Interviewer: What is the target, and where does the binder sit?

Designer: It is an Actinomycetes protein containing an IS116/IS110/IS902 transposase C-terminal domain. A 78-residue minibinder lays two helices across a site of helices and loops, rich in arginines and aromatic side chains. All structures and binding effects here are computed and would need experiments to confirm them.

Interviewer: The target sequence is: MLMPLTDVERLDEIPEVGAATAQVILAEIGTDMTVFPTADHLAAWARLSPRTFQSGPKNTSGPAGKGNPWLRGALGEAAVSAARTDTFLGARYRRIVTRRGHLKALVAVARSILVTVWHLMNDPTTRYRDLGPDWHTKNLDPARKTRDLVRQLTTPGYDVTLTPAGA

The starting binder is: DNSVFKAFFYILKEELEDFDDDDNVDKAIDDIEDLIKALESIEKELKESDEDNEKIIKMVKELIEAFKKALEKFKKKQ

Backbone model:
């Protein structure tokens, strides 16, 4: 007999979304994604913002409210934790923070977590599989990669000299 | 039939919307170029797969074109 994972167990597979956080998310959004016909509808409904990461108010009045602070709080906490991980979401934070700063990067990660939740709930047969932190750099232009590595070494104060190998 | 791949696509669509006129131009160009190359690699893998990926390939192509438009916008700022 095959024993499928519960919804909470499947959401727990998302980096830094534990069982308690998953339960909060499901209490707020339910399990029926026809209420949110697309992931964009759910993300817009949640209204994540930089204020989410400045200790937003906790809502104890119920799980079914539209765009409620309880959901935003749970996603914000998960996003802060995920940003530090060696995962697809962590890499997304590190790309965005260099362009737009810390708070906007955390908002983006929180939205990404919620989008992932929507897709897992919309297809109950699917499980989370992280794409890793290096997905977007696996085909990185060699000249660009070299420039980035040189910058990483010169920042702590090293002088870098490059000598072509076999060219 | 892997819904995580669809979530991945929507996250990258959100990242396109996170590029702003106020962004550091050089960083934006670098990030967009990397994302286009990665998406083109995914498009190639999907086309070479035995699976029916026609809908996903169309989504990836549209995203690539949107990133190319954003790239041209930032290159004009240099």
């Amino acid at each position: 007999m095959l024993m499928p994972l519960t919804d909470v167990e499947r959401l727990d597979e998302i980096p830094e979304v534990g069982a308690a956080t998953a339960q909060v998310i499901l209490a707020e959004i339910g399990t029926d994604m026809t209420v949110f016909p697309t992931a964009d509808h759910l993300a817009a409904w949640a209204r994540l913002s930089p204020r989410t990461f400045q200790s937003g108010p906790k809502n104890t009045s119920g799980p079914a409210g539209k765009g409620n602070p309880w959901l935003r709080g749970a996603l914000g906490e998960a996003a802060v934790s995920a940003a530090r991980t060696d995962t697809f979401l962590g890499a997304r934070y590190r790309r965005i923070v260099t362009r737009r700063g810390h708070l906007k990067a955390l908002v983006a990660v929180a939205r990404s977590i919620l989008v992932t939740v929507w897709h897992l709930m919309n297809d109950p047969t699917t499980r989370y599989r992280d794409l890793g932190p290096d997905w977007h750099t696996k085909n990185l232009d060699p000249a660009r990669k070299t420039r980035d590595l040189v910058r990483q070494l010169t920042t702590p104060g090293y002088d870098v000299t490059l000598t072509p190998a076999g060219a | 039939d892997n819904s995580v791949f669809k979530a991945f696509f929507y996250i990258l669509k959100e990242e396109l919307e996170d590029f702003d006129d106020d962004d550091n131009v050089d960083k934006a160009i670098d990030d967009i170029e990397d994302l286009i190359k990665a998406l083109e690699s995914i498009e190639k893998e999907l086309k070479e797969s035995d699976e029916d990926n026609e809908k996903i390939i169309k989504m990836v192509k549209e995203l690539i074109e949107a990133f190319k438009k954003a790239l041209e916008k930032f290159k004009k700022k240099q």

Does tyrosine in place of the binder's Phe8, with aspartate in place of Glu14, strengthen binding?

Designer: Yes, predicted binding strengthens, and this becomes the running best. Both sit in the first helix. Tyr8 still rests against target Phe88 and Leu131, loses Trp135, and adds a hydrogen bond to the Arg129 backbone. Asp14 keeps the salt bridge to target Arg111, with less packing. The new hydroxyl plausibly helps, but neither replacement is tested alone.

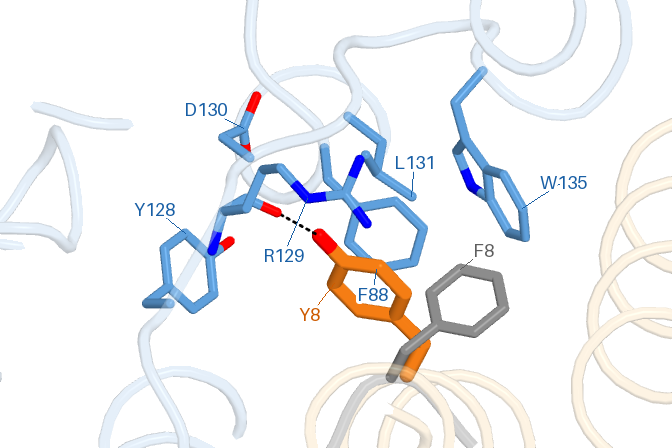
Tyrosine in place of Phe8 near target Phe88, Arg129 and Leu131, with the old side chain gray, the new orange and target residues blue. The close-ups each come from a single predicted structure, whose polar contacts are dashed; a bond that most other predictions lack is treated as absent in the text.

Interviewer: Consider glutamine in place of Asp34 and glutamate in place of Leu35. Do they raise, lower or preserve binding?

Designer: They lower it sharply in the prediction. These second-helix residues only graze target His136 and Arg95, respectively, yet afterward the binder cannot be placed reliably. Putting a charge where leucine sits may disturb the helix's packing, though the cause is uncertain.

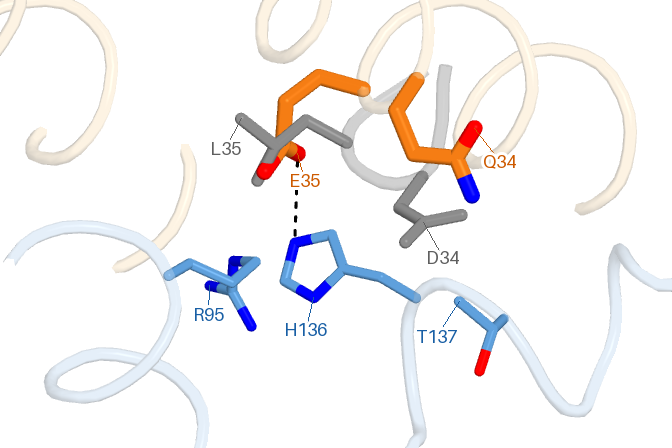
Glutamine in place of Asp34 and glutamate in place of Leu35, with target Arg95 and His136.

Interviewer: Do glutamate in place of Asp1 and serine in place of Ala7 make the binder stickier?

Designer: No, it is predicted to be less sticky. Position 1 has little contact to lose. Ala7 lies against target His119, whereas Ser7 merely brushes Thr116, and binder Phe5 loses target Trp135. A small polar group may suit this spot poorly.

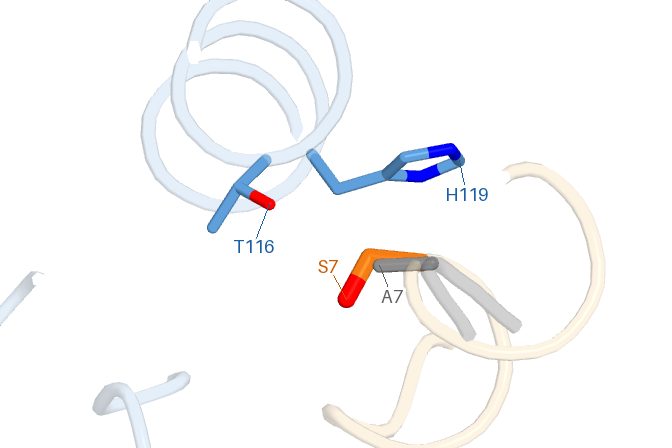
Serine in place of Ala7, with target Thr116 and His119.

Interviewer: With glutamate in place of Asp34, does the variant bind less or more avidly than the running best?

Designer: More avidly, by prediction, and the replacement is kept. Asp34 hardly reaches target His136, while Glu34 packs against it and forms a salt bridge with Arg95. One extra methylene apparently brings the same charge within reach of a partner.

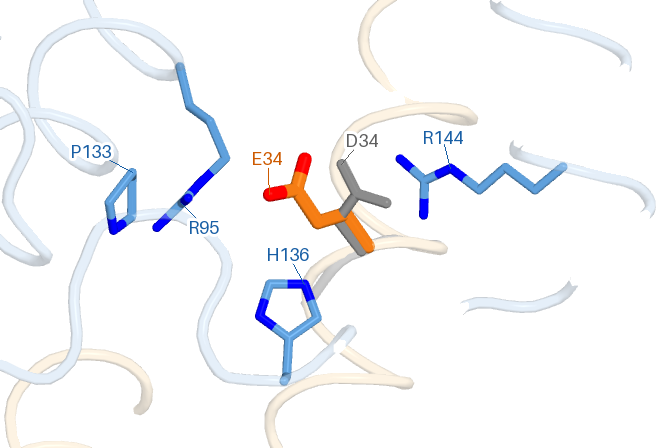
Glutamate in place of Asp34, with target Arg95 and His136.

Interviewer: Is binding impaired by glutamate in place of Asp18?

Designer: Not at all; predicted binding is enhanced, so this carries forward. At the first helix's end, the residue keeps its salt bridge to target Arg92, leaves Ile96, and shifts its backbone hydrogen bond from Arg99 to Arg100. Binder Ile11 gains target Val115, while other contacts come and go. The longer acid may let the helix settle better.

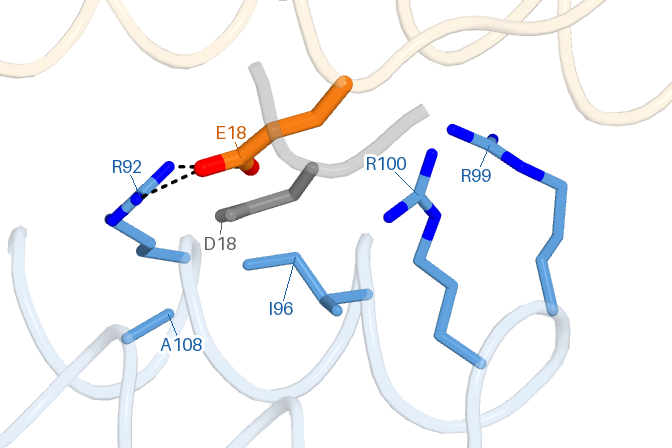
Glutamate in place of Asp18, with target Arg92, Arg99 and Arg100.

Interviewer: Does tyrosine in place of Val4 strengthen binding?

Designer: No, modelled binding gets much weaker. Val4, early in the first helix, rests on target Tyr128. Tyrosine instead packs against and hydrogen-bonds to Arg129, while binder Phe5, Glu18 and Glu34 lose their links to target Arg129, Arg100 and Arg95, respectively. The large ring may shift the binder enough to cost distant contacts.

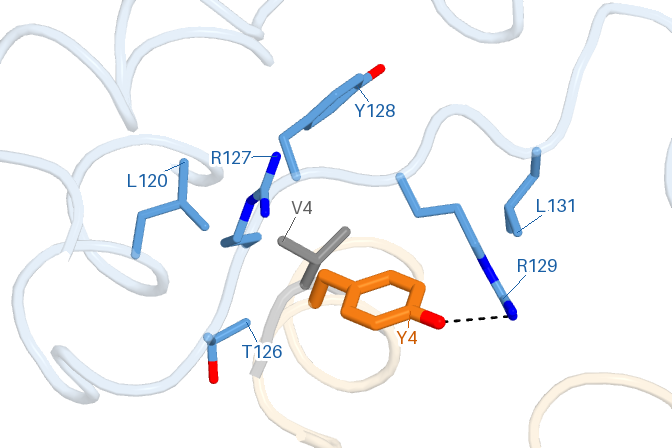
Tyrosine in place of Val4, with target Tyr128 and Arg129.

Interviewer: Consider leucine in place of Ala70. Does it raise, lower or preserve binding?

Designer: It preserves predicted binding, and the running best stands. Neither side chain at this third-helix position makes lasting contact with the target, which probably explains the indifference.

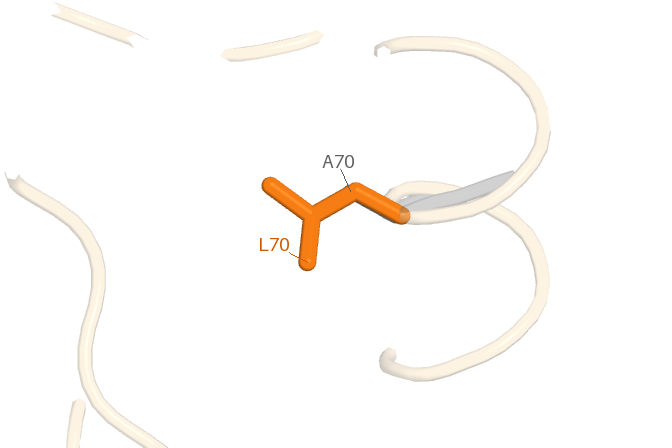
Leucine in place of Ala70, with no target residue close enough to draw.

Interviewer: Do asparagine in place of Ser3 and tyrosine in place of Val4 make the binder stickier?

Designer: No, far less sticky in the model. Asn3 hydrogen-bonds to target Asp123 and Thr126, where serine simply packs. Tyr4 trades target Tyr128 for Arg129 and Leu131, and binder Phe5 again loses Arg129. The added hydrogen bonds do not rescue a design carrying this tyrosine.

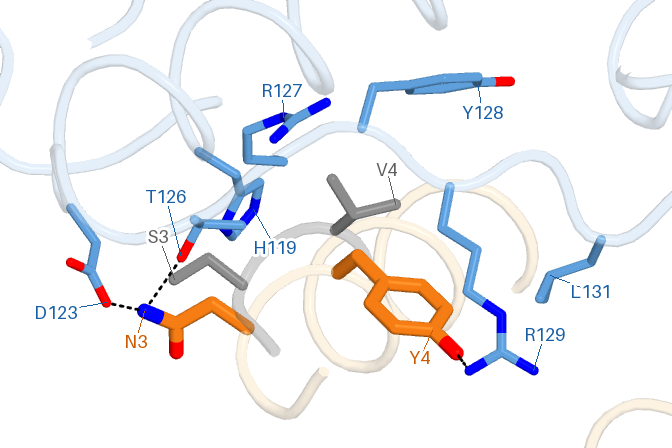
Asparagine in place of Ser3 and tyrosine in place of Val4, with target Asp123, Thr126 and Arg129.

Interviewer: With threonine in place of Ser3 and aspartate in place of Glu18, is binding less or more avid?

Designer: Much less avid, as computed. Thr3 gains hydrogen bonds to target Asp123 and Thr126 and touches His119. Asp18 retains the links to target Arg92 and Arg100, while binder Phe5 loses Arg129. The contacts hardly explain the drop, although shortening residue 18 undoes an earlier gain.

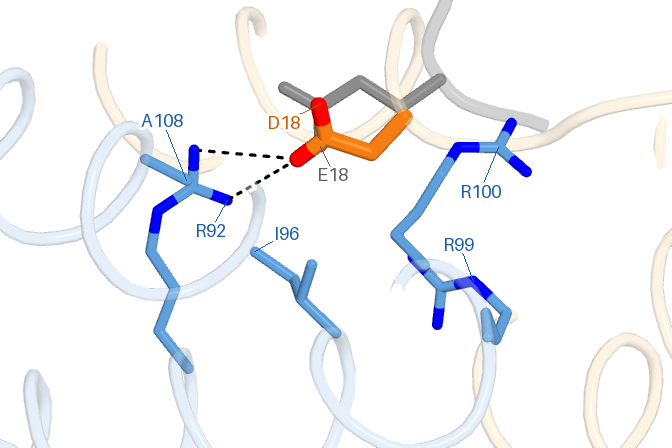
Aspartate in place of Glu18, with target Arg92 and Arg100.

Interviewer: Is binding impaired by glutamine in place of Asp26 and tyrosine in place of Ile42?

Designer: Yes, severely, the prediction says. Position 26 has no lasting target contact either way. Ile42, in the second helix, sits against target Leu131, but Tyr42 only skims Trp135, and binder Glu34 loses its bridge to Arg95. The ring may fit poorly where the compact, branched chain sits.

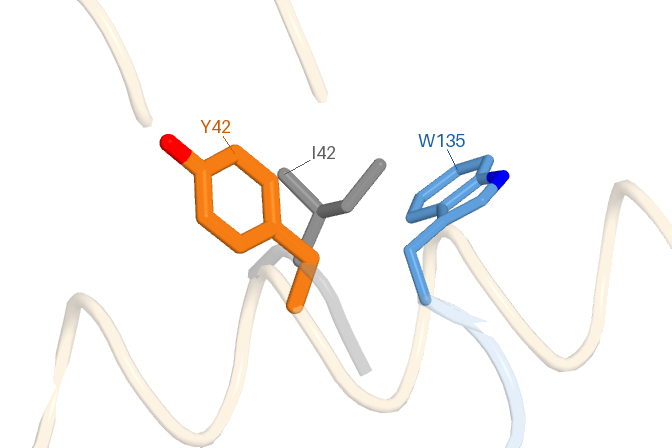
Tyrosine in place of Ile42, with target Trp135 and the old binder laid onto the new pose.

Interviewer: Does serine in place of Asp31 strengthen binding?

Designer: No, predicted binding gets far weaker. Asp31, in the second helix, lies against target Arg95 and pairs with Arg99. Serine offers only a hydrogen bond to Arg99, and binder Glu34 loses its salt bridge too. Binder Asp22 picks up Arg99 without making up the loss, suggesting that the charge's placement matters.

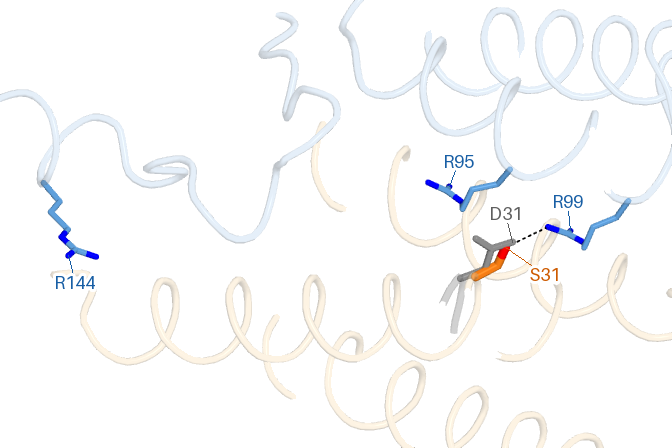
Serine in place of Asp31, with target Arg95 and Arg99.

Interviewer: Consider isoleucine in place of Ala7 and glycine in place of Ala38. Do they raise, lower or preserve binding?

Designer: They raise predicted binding, and both join the running best. Ile7 extends alanine's contact with target His119 to Thr116 and Leu120. Gly38 largely gives up target Trp135, which binder Leu12 now meets. Fuller nonpolar packing at position 7 is a likely reason, though the two effects cannot be separated.

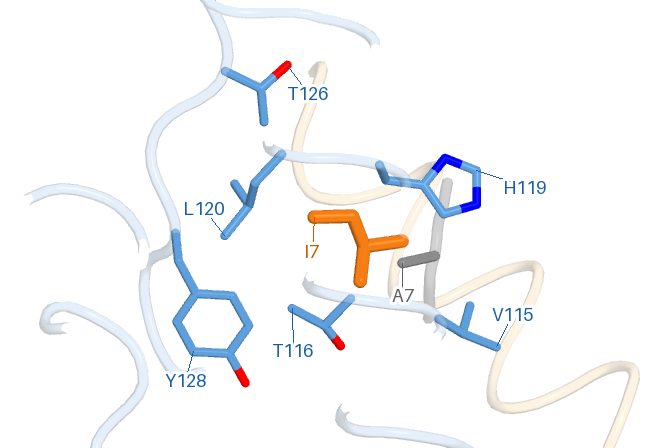
Isoleucine in place of Ala7, with target Thr116, His119 and Leu120.

Interviewer: Do tyrosines in place of Val4 and Glu15 make the binder stickier?

Designer: No, it is expected to be far less sticky. Tyr4 again engages target Arg129, which valine now only brushes. In the first helix, Tyr15 exchanges glutamate's salt bridges to target Arg92 and Arg95 for packing on Arg92 and Ile96. Losing the charge probably hurts, but Tyr4 is already unfavorable alone.

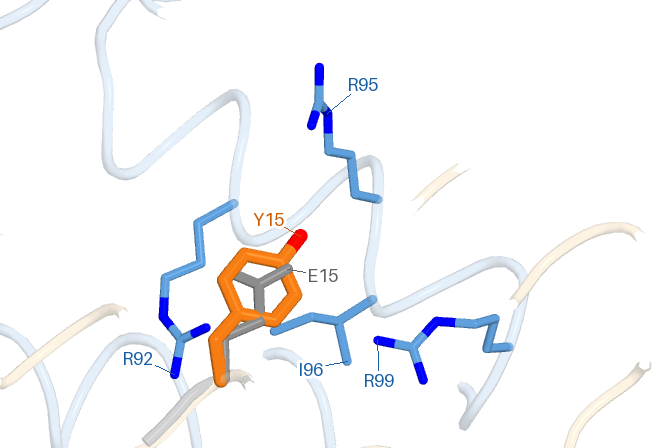
Tyrosine in place of Glu15, with target Arg92, Arg95 and Ile96.

Interviewer: With phenylalanine in place of Gly38 and threonine in place of Ser41, is binding less or more avid?

Designer: About equally avid in the model, so neither is kept. The old second-helix residues scarcely reach the target. Phe38 meets target Phe88, Leu131, Trp135 and His136, and Thr41 meets Trp135, His136 and Leu140. However, binder Leu12 and Leu35 lose Trp135, so the new packing may simply substitute for the old.

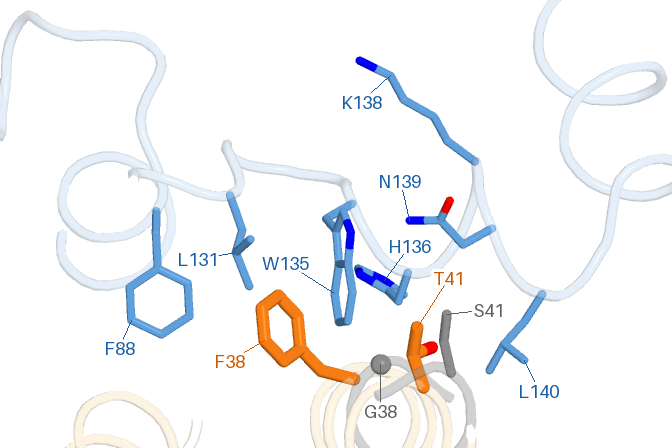
Phenylalanine in place of Gly38 and threonine in place of Ser41, with target Phe88, Trp135 and His136.

Interviewer: Is binding impaired by valine in place of Tyr8 and tyrosine in place of Glu15?

Designer: Yes, predicted binding is greatly impaired. Val8 still touches target Phe88 and Leu131 but loses Tyr128 and the hydrogen bonds to that loop. Tyr15 hydrogen-bonds to target Arg95, yet both of glutamate's salt bridges are gone. Either loss of polar pairing could be responsible.

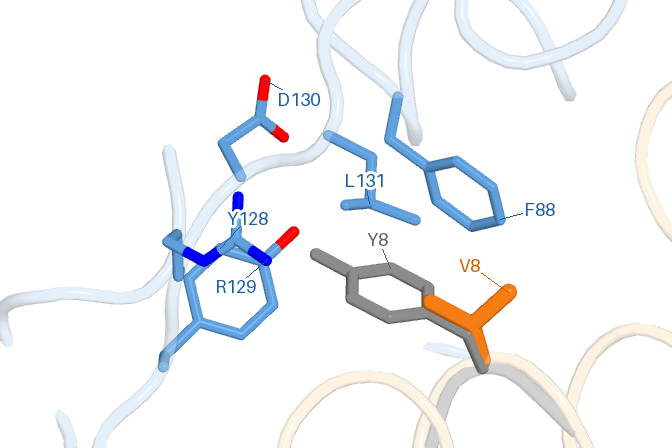
Valine in place of Tyr8, with target Phe88, Tyr128, Arg129 and Leu131.

Interviewer: Do tyrosines in place of Leu12 and Glu15 strengthen binding?

Designer: No, computed binding gets much weaker. Tyr12 keeps leucine's contacts with target Phe88 and Trp135 and adds a hydrogen bond to His136, while Tyr15 again forfeits its salt bridges. Every Tyr15 variant fares badly, which points to a need for the acid, though none isolates it.

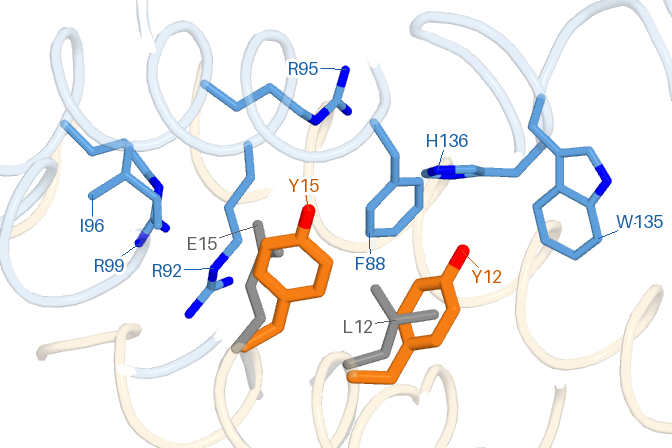
Tyrosines in place of Leu12 and Glu15, with target Phe88, Arg92, Trp135 and His136.

Interviewer: Consider glutamate in place of Asp1 and glycine in place of Ser41. Do they raise, lower or preserve binding?

Designer: They preserve it, by prediction, and are not adopted. Either acid at position 1 just grazes target Thr125, and Gly41 loses only a faint touch on target Lys138. Both positions seem peripheral.

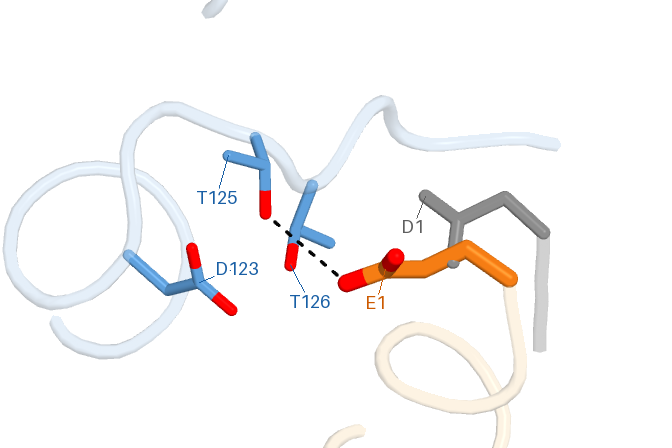
Glutamate in place of Asp1, with target Asp123, Thr125 and Thr126.

Interviewer: Which design is best overall?

Designer: The one carrying Ile7, Tyr8, Asp14, Glu18, Glu34 and Gly38. It is predicted to bind far better than the start, with a confidently modelled interface. Its sequence is: DNSVFKIYFYILKDELEEFDDDDNVDKAIDDIEELIKGLESIEKELKESDEDNEKIIKMVKELIEAFKKALEKFKKKQ

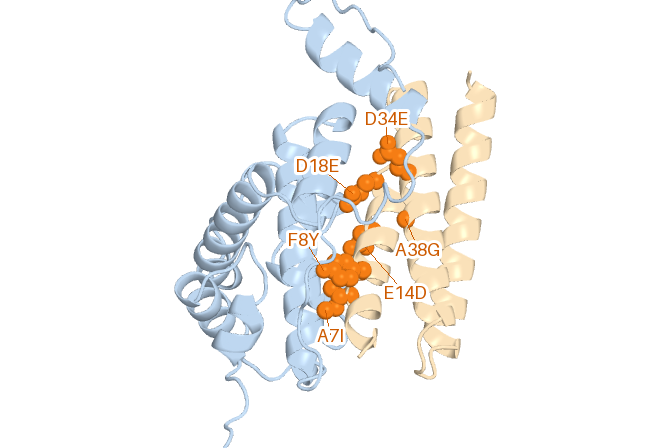
The final complex, with the target pale blue, the binder pale orange and side chains that differ from the start as orange spheres.

Interviewer: What does this target want from a binder?

Designer: The predictions favor a first helix with a nonpolar face: Ile7 against target Thr116, His119 and Leu120, and Ile11 and Leu12 against target Phe88. Binder Tyr8 supplies a ring for packing and a hydroxyl for the neighboring target loop.

They also favor well-placed acids facing the target's arginines: Asp14 at Arg111, Glu15 at Arg92 and Arg95, Glu18 at Arg92, and Asp31 at Arg99. Glutamate is preferred over aspartate at binder positions 18 and 34, although Glu34's salt bridge is not a steady feature of the final model.

They disfavor tyrosine at position 4 and serine at 31, and, on evidence from paired replacements only, serine at 7, valine at 8, tyrosine at 15 or 42, and glutamate at 35. Extra bulk or hydrogen bonds bring no dependable predicted gain, especially when existing salt bridges are lost in exchange.